# Reshaping a minibinder's interface with a DUF4440 protein

The target is a DUF4440 domain-containing protein from Bacteroidota.

Target sequence: MEITEQDIKDLEERLAQAIKSRDLSKLNQFLHDDFLFIAPNGLTITKEMELSSHRSGTMIVEDLEVTFKDISIMDDCAVVMSVYQTKGRFMDMPIEGTFKYIRTWKKTLEGLKVISGSCVRLET

Starting binder: SEKENVKAKMKDMREGMKIVRKVKANGGKLSPEDRAALESLIGKIEEFLKVVKMPKARLAASMVLFDVRSVIKKND

The predicted pose of the binder on its target:
Amino acid sequence: MEITEQDIKDLEERLAQAIKSRDLSKLNQFLHDDFLFIAPNGLTITKEMELSSHRSGTMIVEDLEVTFKDISIMDDCAVVMSVYQTKGRFMDMPIEGTFKYIRTWKKTLEGLKVISGSCVRLET
Amino acid sequence: SEKENVKAKMKDMREGMKIVRKVKANGGKLSPEDRAALESLIGKIEEFLKVVKMPKARLAASMVLFDVRSVIKKND
Repeated sequence: MEITEQDIKDLEERLAQAIKSRDLSKLNQFLHDDFLFIAPNGLTITKEMELSSHRSGTMIVEDLEVTFKDISIMDDCAVVMSVYQTKGRFMDMPIEGTFKYIRTWKKTLEGLKVISGSCVRLET
Repeated sequence: SEKENVKAKMKDMREGMKIVRKVKANGGKLSPEDRAALESLIGKIEEFLKVVKMPKARLAASMVLFDVRSVIKKND
């Protein structure tokens, strides 16, 4: 079964909704166990660190608006570049900004999962 | 302790973010008083980053620095 760009757009939007609703079950399903992410300050974030931030309320995402810039399908992987307009709170500090992401989705026996990502913050 | 240091600096950063939000709501214009307060906060955060090891606190501080510097830059 081949991966389509629309599949990836749908998954990215479902991931965004899971983040906004702090749906830990969905987040656990979407993130590969070995997931690694580089935050804008260079910090490496693991799956457990990501889940913990949402579980504890350290990260609260109130609004996310996505614009897809590029989606490349590579056999059982997809690389997506997107821009997210984000409103929320981190450690009870308000965050409102524009973040450019790159994420890799990989087909697994349990479905498509994010295996890696990174983001930078854009000036507006 | 580091926990107490983080708590105190988070308070400073929250006060600074109130200024940032006020400035953004007012078309990006920065009063002399608010500019001085934000410039003072940059110094405090830079000193904090020299000593704090807690990753979440470092990330929070970097986010506040980004916002504060952006507001000041737009008024240069």

All structures and binding effects here are computed predictions, not measurements.

## The two ends of binder helix 3

For F66->W, the predicted affinity declines from that of the starting binder, our first template. The larger ring keeps target R121 and E123 and adds L122, while binder M13 loses target M93. An extra contact need not improve the whole interface, and the swap is dropped.

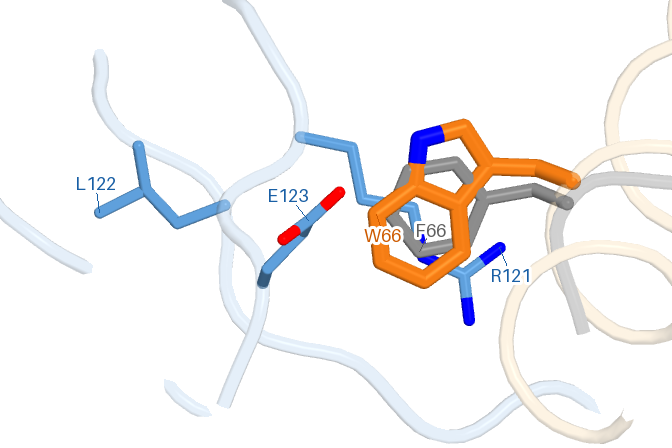
F66->W beside target R121, L122 and E123, with the old side chain gray, the new one orange and target residues blue. Dashes in these pictures mark polar contacts in a single prediction; a bond that most other predictions lack is treated as absent in the text.

The K7->E + P55->W + K56->E variant boosts predicted affinity and becomes the template. Proline reached only target L43, whereas tryptophan spreads across L43, I45, M49 and S53. Binder E56 hydrogen-bonds to target S53, and E7, on helix 1, meets target M91. Covering a largely hydrophobic patch with a broad ring is a plausible cause, though the three swaps share the credit.

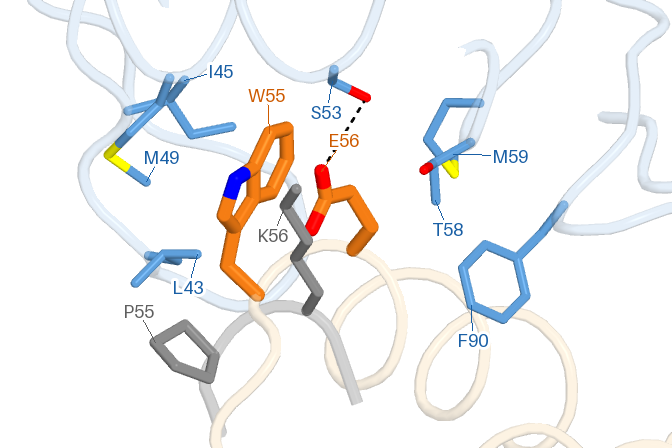
P55->W + K56->E with target L43, I45, M49, S53, T58, M59 and F90.

E56->A + A57->S + R58->I may render the binder much less potent than the template. Alanine gives up target S53, T58 and F90, keeping only M59. Serine stays against target F90 and isoleucine meets N41 and L43, but the binder shifts and its W55 leaves target L43 and M49. That displacement may outweigh the new contacts.

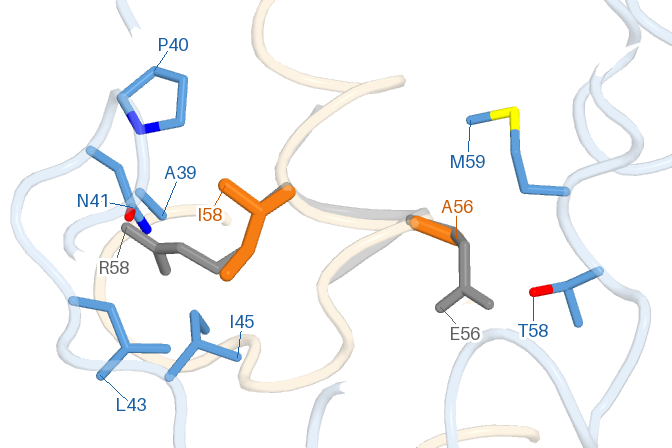
E56->A + R58->I near target N41, L43, T58 and M59, with the old binder laid onto the new pose.

## Binder helix 1 and its neighbors

M10->R is likely beneficial for binding, and it joins the template. Arginine keeps target M91 and M93 but lets go of F90, which binder W55 now reaches. Binder M17 gains target P94, while E56 loses its hydrogen bond. Arginine may suit this edge because its long stem can pack while its charged tip stays in water, but the contacts offer no clear explanation.

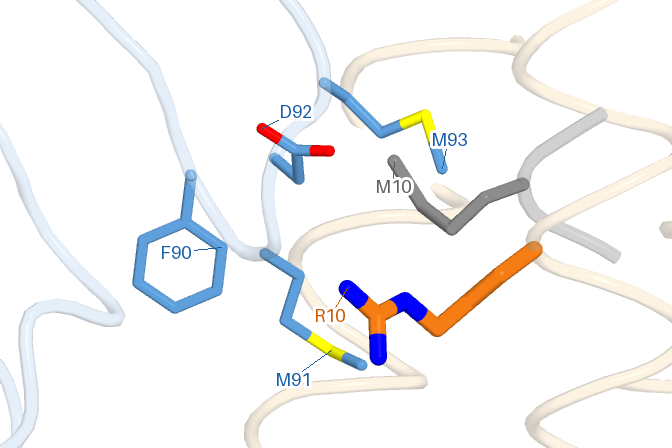
M10->R beside target F90, M91, D92 and M93.

Here's what I19->V + R21->E + L38->I does in the model: it sharply lowers affinity. Binder positions 19 and 38 have no lasting target contact before or after, and R21 only grazed target P94. Yet binder R10 loses target M91, and M13 and R14 lose target M93. The effect may be indirect, through the way the binder's helices sit together.

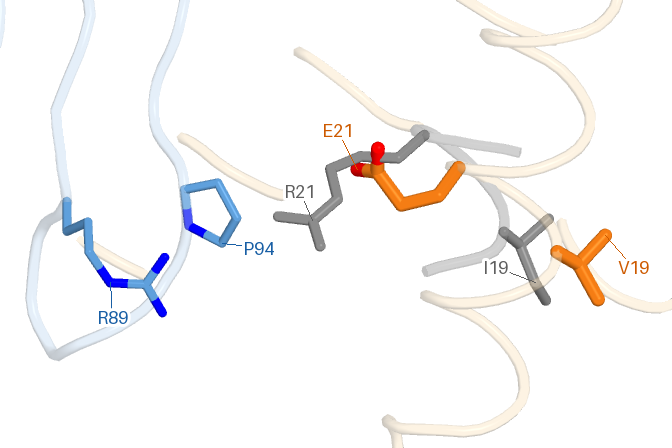
I19->V + R21->E with target R89 and P94.

## The middle and far end of helix 3

Variant F66->W, tried on the updated template, shows essentially no change in predicted affinity and is not kept. The ring again adds target L122, but binder M63 loses target F99 and its backbone hydrogen bond to R121. This swap fared worse earlier, so its effect seems to depend on its surroundings.

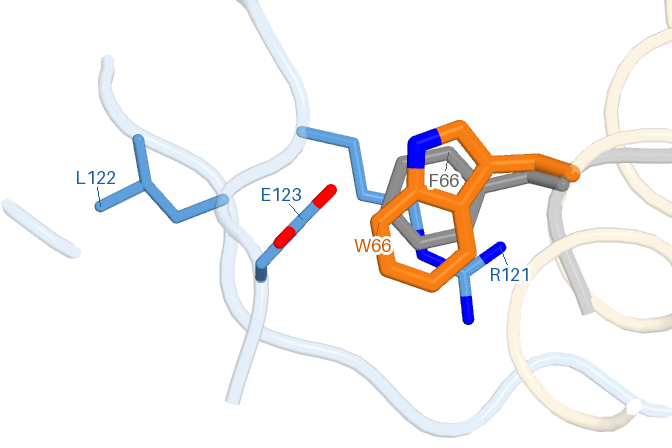
F66->W against target R121, L122 and E123.

For L59->Y + D67->E + K73->F + K74->E, the forecast is a steep decline from the template. Tyrosine trades target N41 for A39 and P40, and E67 preserves the salt bridge to target R121. Replacing the lysines removes a salt bridge to target E123 and a hydrogen bond to the T124 backbone. Losing positive charge near this acidic chain end could be part of the cost.

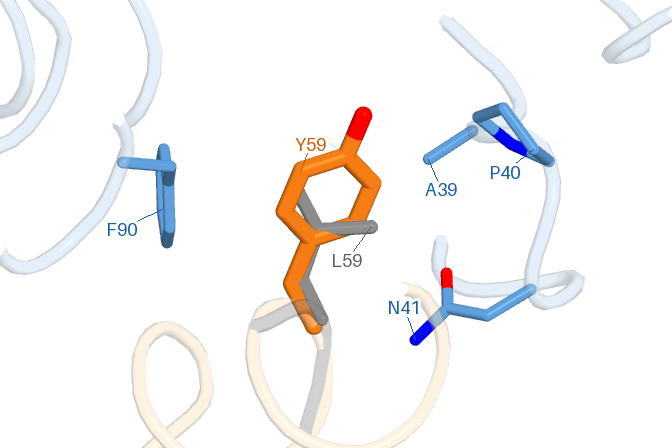
L59->Y among target A39, P40, N41 and F90.

The M13->I + A60->W + K74->L combination severely compromises modelled affinity. Isoleucine loses target M93, and leucine cannot make the lysine's hydrogen bond to T124. Tryptophan keeps target F90 and trades M91 for M93, while binder R10, R14 and M17 each lose a contact. Bulk at position 60 may pry that part of helix 1 away.

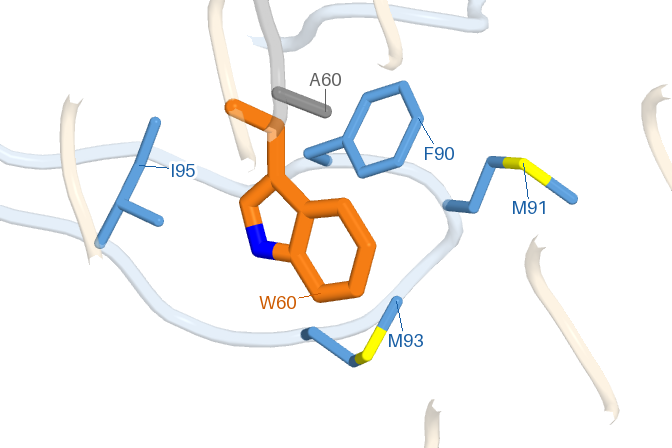
A60->W against target F90, M91, M93 and I95.

K9->L + M63->F + F66->W + V68->L may make the binder more potent, and all four swaps enter the template. Methionine touched target P40 and F99 and made a backbone hydrogen bond to R121. Phenylalanine instead nests against F90, I95 and F99, an aromatic and aliphatic cluster that suits a ring. W66 adds target L122, while neither leucine contacts the target steadily. F63 is an attractive explanation, since W66 alone never helped, but no variant isolates it.

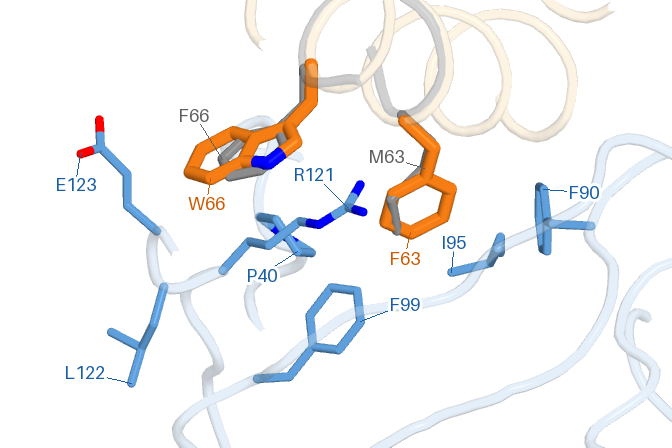
M63->F + F66->W with target P40, F90, I95, F99 and R121 to E123.

V64->Y is likely detrimental to binding, so valine stays. Valine touches only target M93, whereas tyrosine adds P94, I95 and a hydrogen bond to the P94 backbone. Meanwhile binder M17 loses target P94, W55 loses F90 and A60 loses M91. The ring seems to win its contacts at its neighbors' expense.

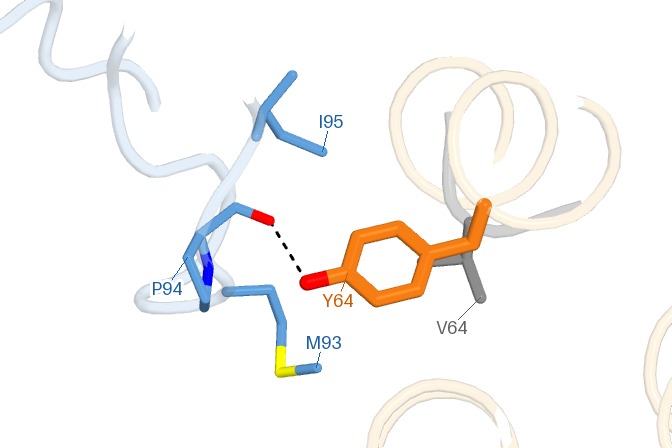
V64->Y beside target M93, P94 and I95.

## The face around target F90

Here's what W55->R + A57->L + A60->P is predicted to do: it greatly lowers affinity. Of the tryptophan's partners on the target, arginine retains only M49. Leucine adds target T58 and proline adds S53, T58 and M59, but the binder moves to a different pose. Uncovering the hydrophobic patch and placing a proline inside a helix could both contribute.

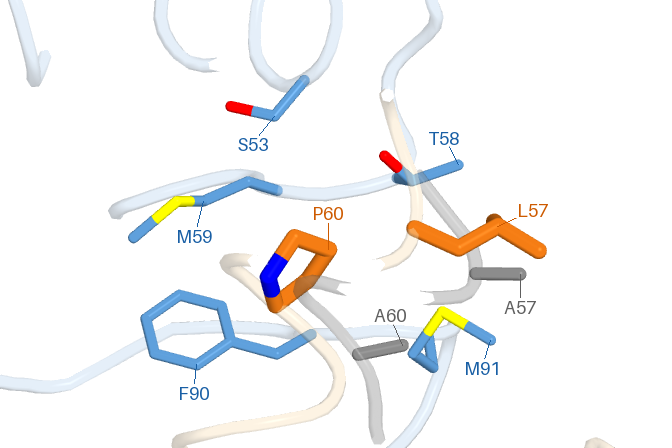
A57->L + A60->P with target S53, T58, M59, F90 and M91, the old binder laid onto the new pose.

Variant E56->L + L59->F + F63->M comes out with a predicted loss in affinity. All three positions give up target F90: L56 lies against target S53, T58 and M59, and F59 turns to P40 and M59. Binder M63 recovers the backbone hydrogen bond to target R121 but loses I95. Thinner packing around target F90 is a plausible cost.

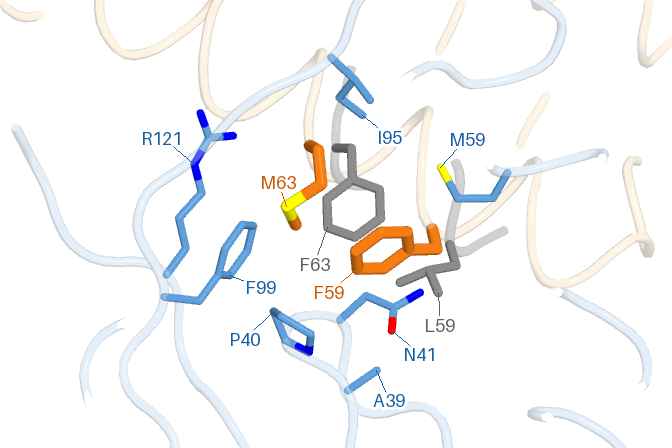
L59->F + F63->M with target A39, P40, N41, M59, I95, F99 and R121.

For S62->Q + F63->G + V64->F + W66->F, computed affinity falls below the template's. Glutamine hydrogen-bonds to target N41, which serine only brushed. Glycine bonds to R121 through the backbone but leaves the F90, I95 and F99 cluster unfilled. Binder F64 loses target M93, while F66 keeps the tryptophan's partners. The new polar contacts apparently do not repay the lost packing.

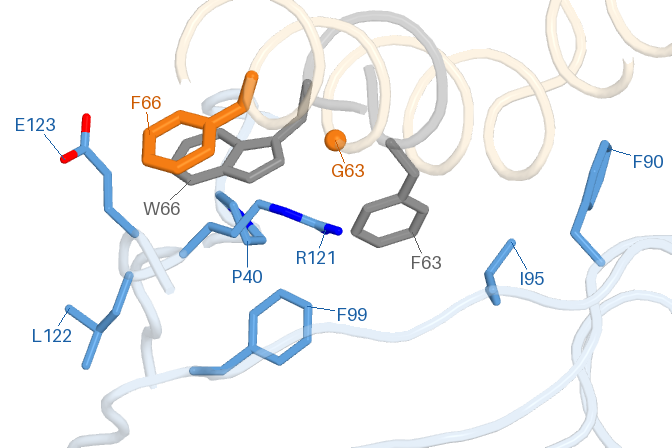
F63->G + W66->F with target F90, I95, F99 and R121 to E123.

The W55->L + E56->L + F63->Y + V64->M variant strongly compromises predicted affinity. Tyrosine preserves the phenylalanine's contacts, L56 adds target S53, and M64 only skims target M93. Leucine at 55 holds target L43 and M49 but gives up I45, S53 and F90. Both replacements of W55 come with large declines, suggesting that its breadth matters, though neither is tested alone.

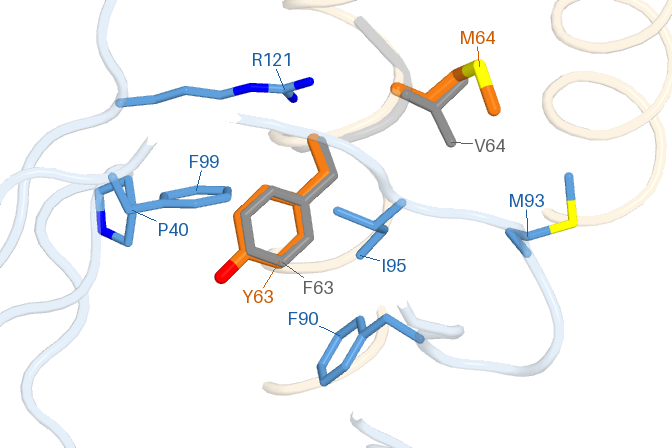
F63->Y + V64->M with target P40, F90, M93, I95, F99 and R121.

## The rim of the interface

R14->S + E56->V + A57->M may leave the binder less potent than the template. Serine hardly reaches target M93, where arginine's long stem rested. Valine trades target F90 for M91, which M57 touches just as alanine did. Binder R10 gains a salt bridge to target D92, apparently too little to offset the packing lost.

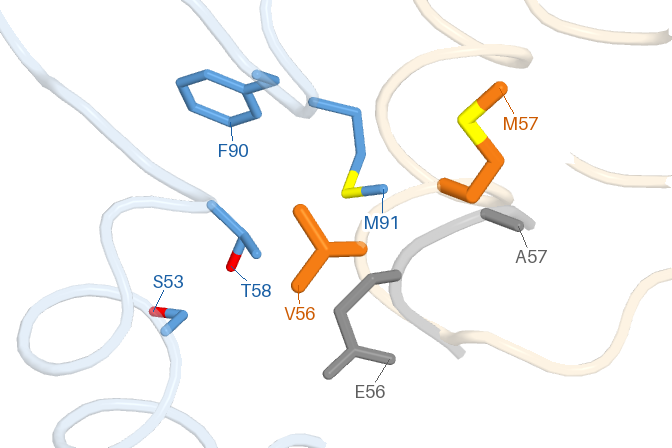
E56->V + A57->M near target S53, T58, F90 and M91.

L59->W is likely harmful to binding. Tryptophan keeps target A39 and F90 and trades N41 for P40 and I45, while binder W55 loses target F90. The two large rings may compete for space. Tyrosine and phenylalanine at 59 also appeared in declining variants, consistent with leucine being the better fit.

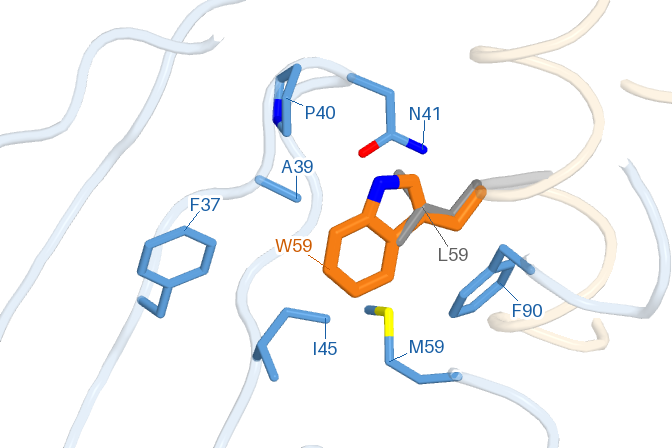
L59->W among target A39, P40, N41, I45 and F90.

Here's what R10->M + E33->A + E56->K + W66->M is expected to do: it lowers affinity. Binder M10 adds target F90 and M93, K56 trades target T58 for S53 and M59, and position 33 stays out of contact. M66 loses target L122, and binder K73 loses its salt bridge to E123. Undoing the helpful arginine swap may contribute, but the effects cannot be separated.

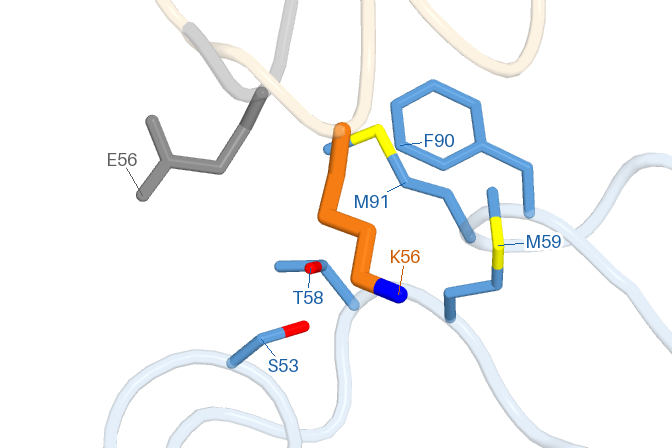
E56->K beside target S53, T58, M59, F90 and M91.

Variant R14->Y + R58->I + V64->A gives a modelled loss in affinity. Tyrosine reaches target P94 as binder M17 loses it, isoleucine only grazes target N41 and L43, and alanine falls short of target M93. Binder W55 also loses target L43 and F90, so the cost may be spread across the interface.

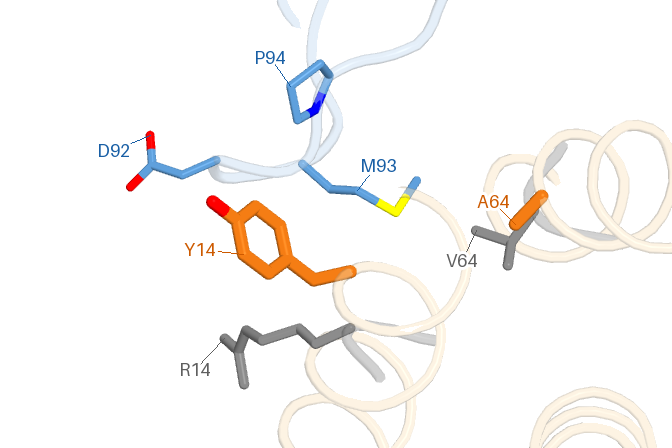
R14->Y + V64->A near target D92, M93 and P94.

## The interface as a whole

The best design carries K7->E + K9->L + M10->R + P55->W + K56->E + M63->F + F66->W + V68->L. It is predicted to bind far better than the starting binder, with a confidently modelled interface.

Final binder: SEKENVEALRKDMREGMKIVRKVKANGGKLSPEDRAALESLIGKIEEFLKVVKMWEARLAASFVLWDLRSVIKKND

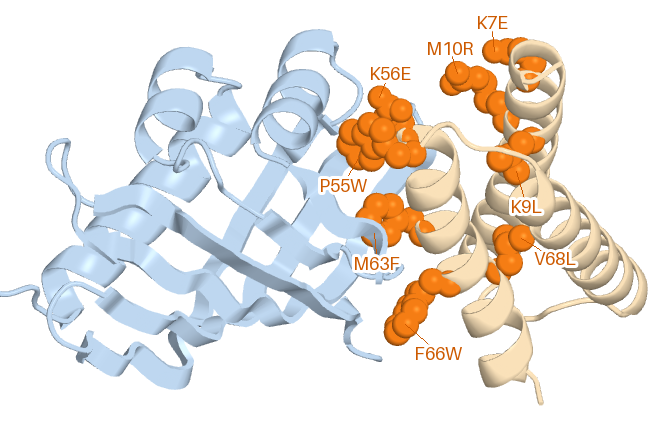
The whole final complex, with the target pale blue, the binder pale orange and side chains that differ from the start as orange spheres.

The predictions favor two aromatic anchors on binder helix 3: tryptophan at 55 across target L43, I45, M49, S53 and F90, and phenylalanine at 63 against target F90, I95 and F99. Around them they favor glutamate at 56, leucine at 59, alanine at 57 and 60, and valine at 64. Much of this evidence comes from combined swaps.

On binder helix 1, the long side chains of R10, M13, R14 and M17 lie along target M91, M93 and P94. At the far end of helix 3, an aromatic at 66 covers target R121 to E123, with no benefit shown for tryptophan alone. Binder D67 and K73 pair with the opposite charges of target R121 and E123.

The predictions argue against shrinking the anchors, crowding positions 59, 60 or 64 with rings, putting proline at 60, or stripping the terminal lysines. Even swaps away from the contact surface can be costly, and a new contact is of doubtful value when it displaces a neighbor's.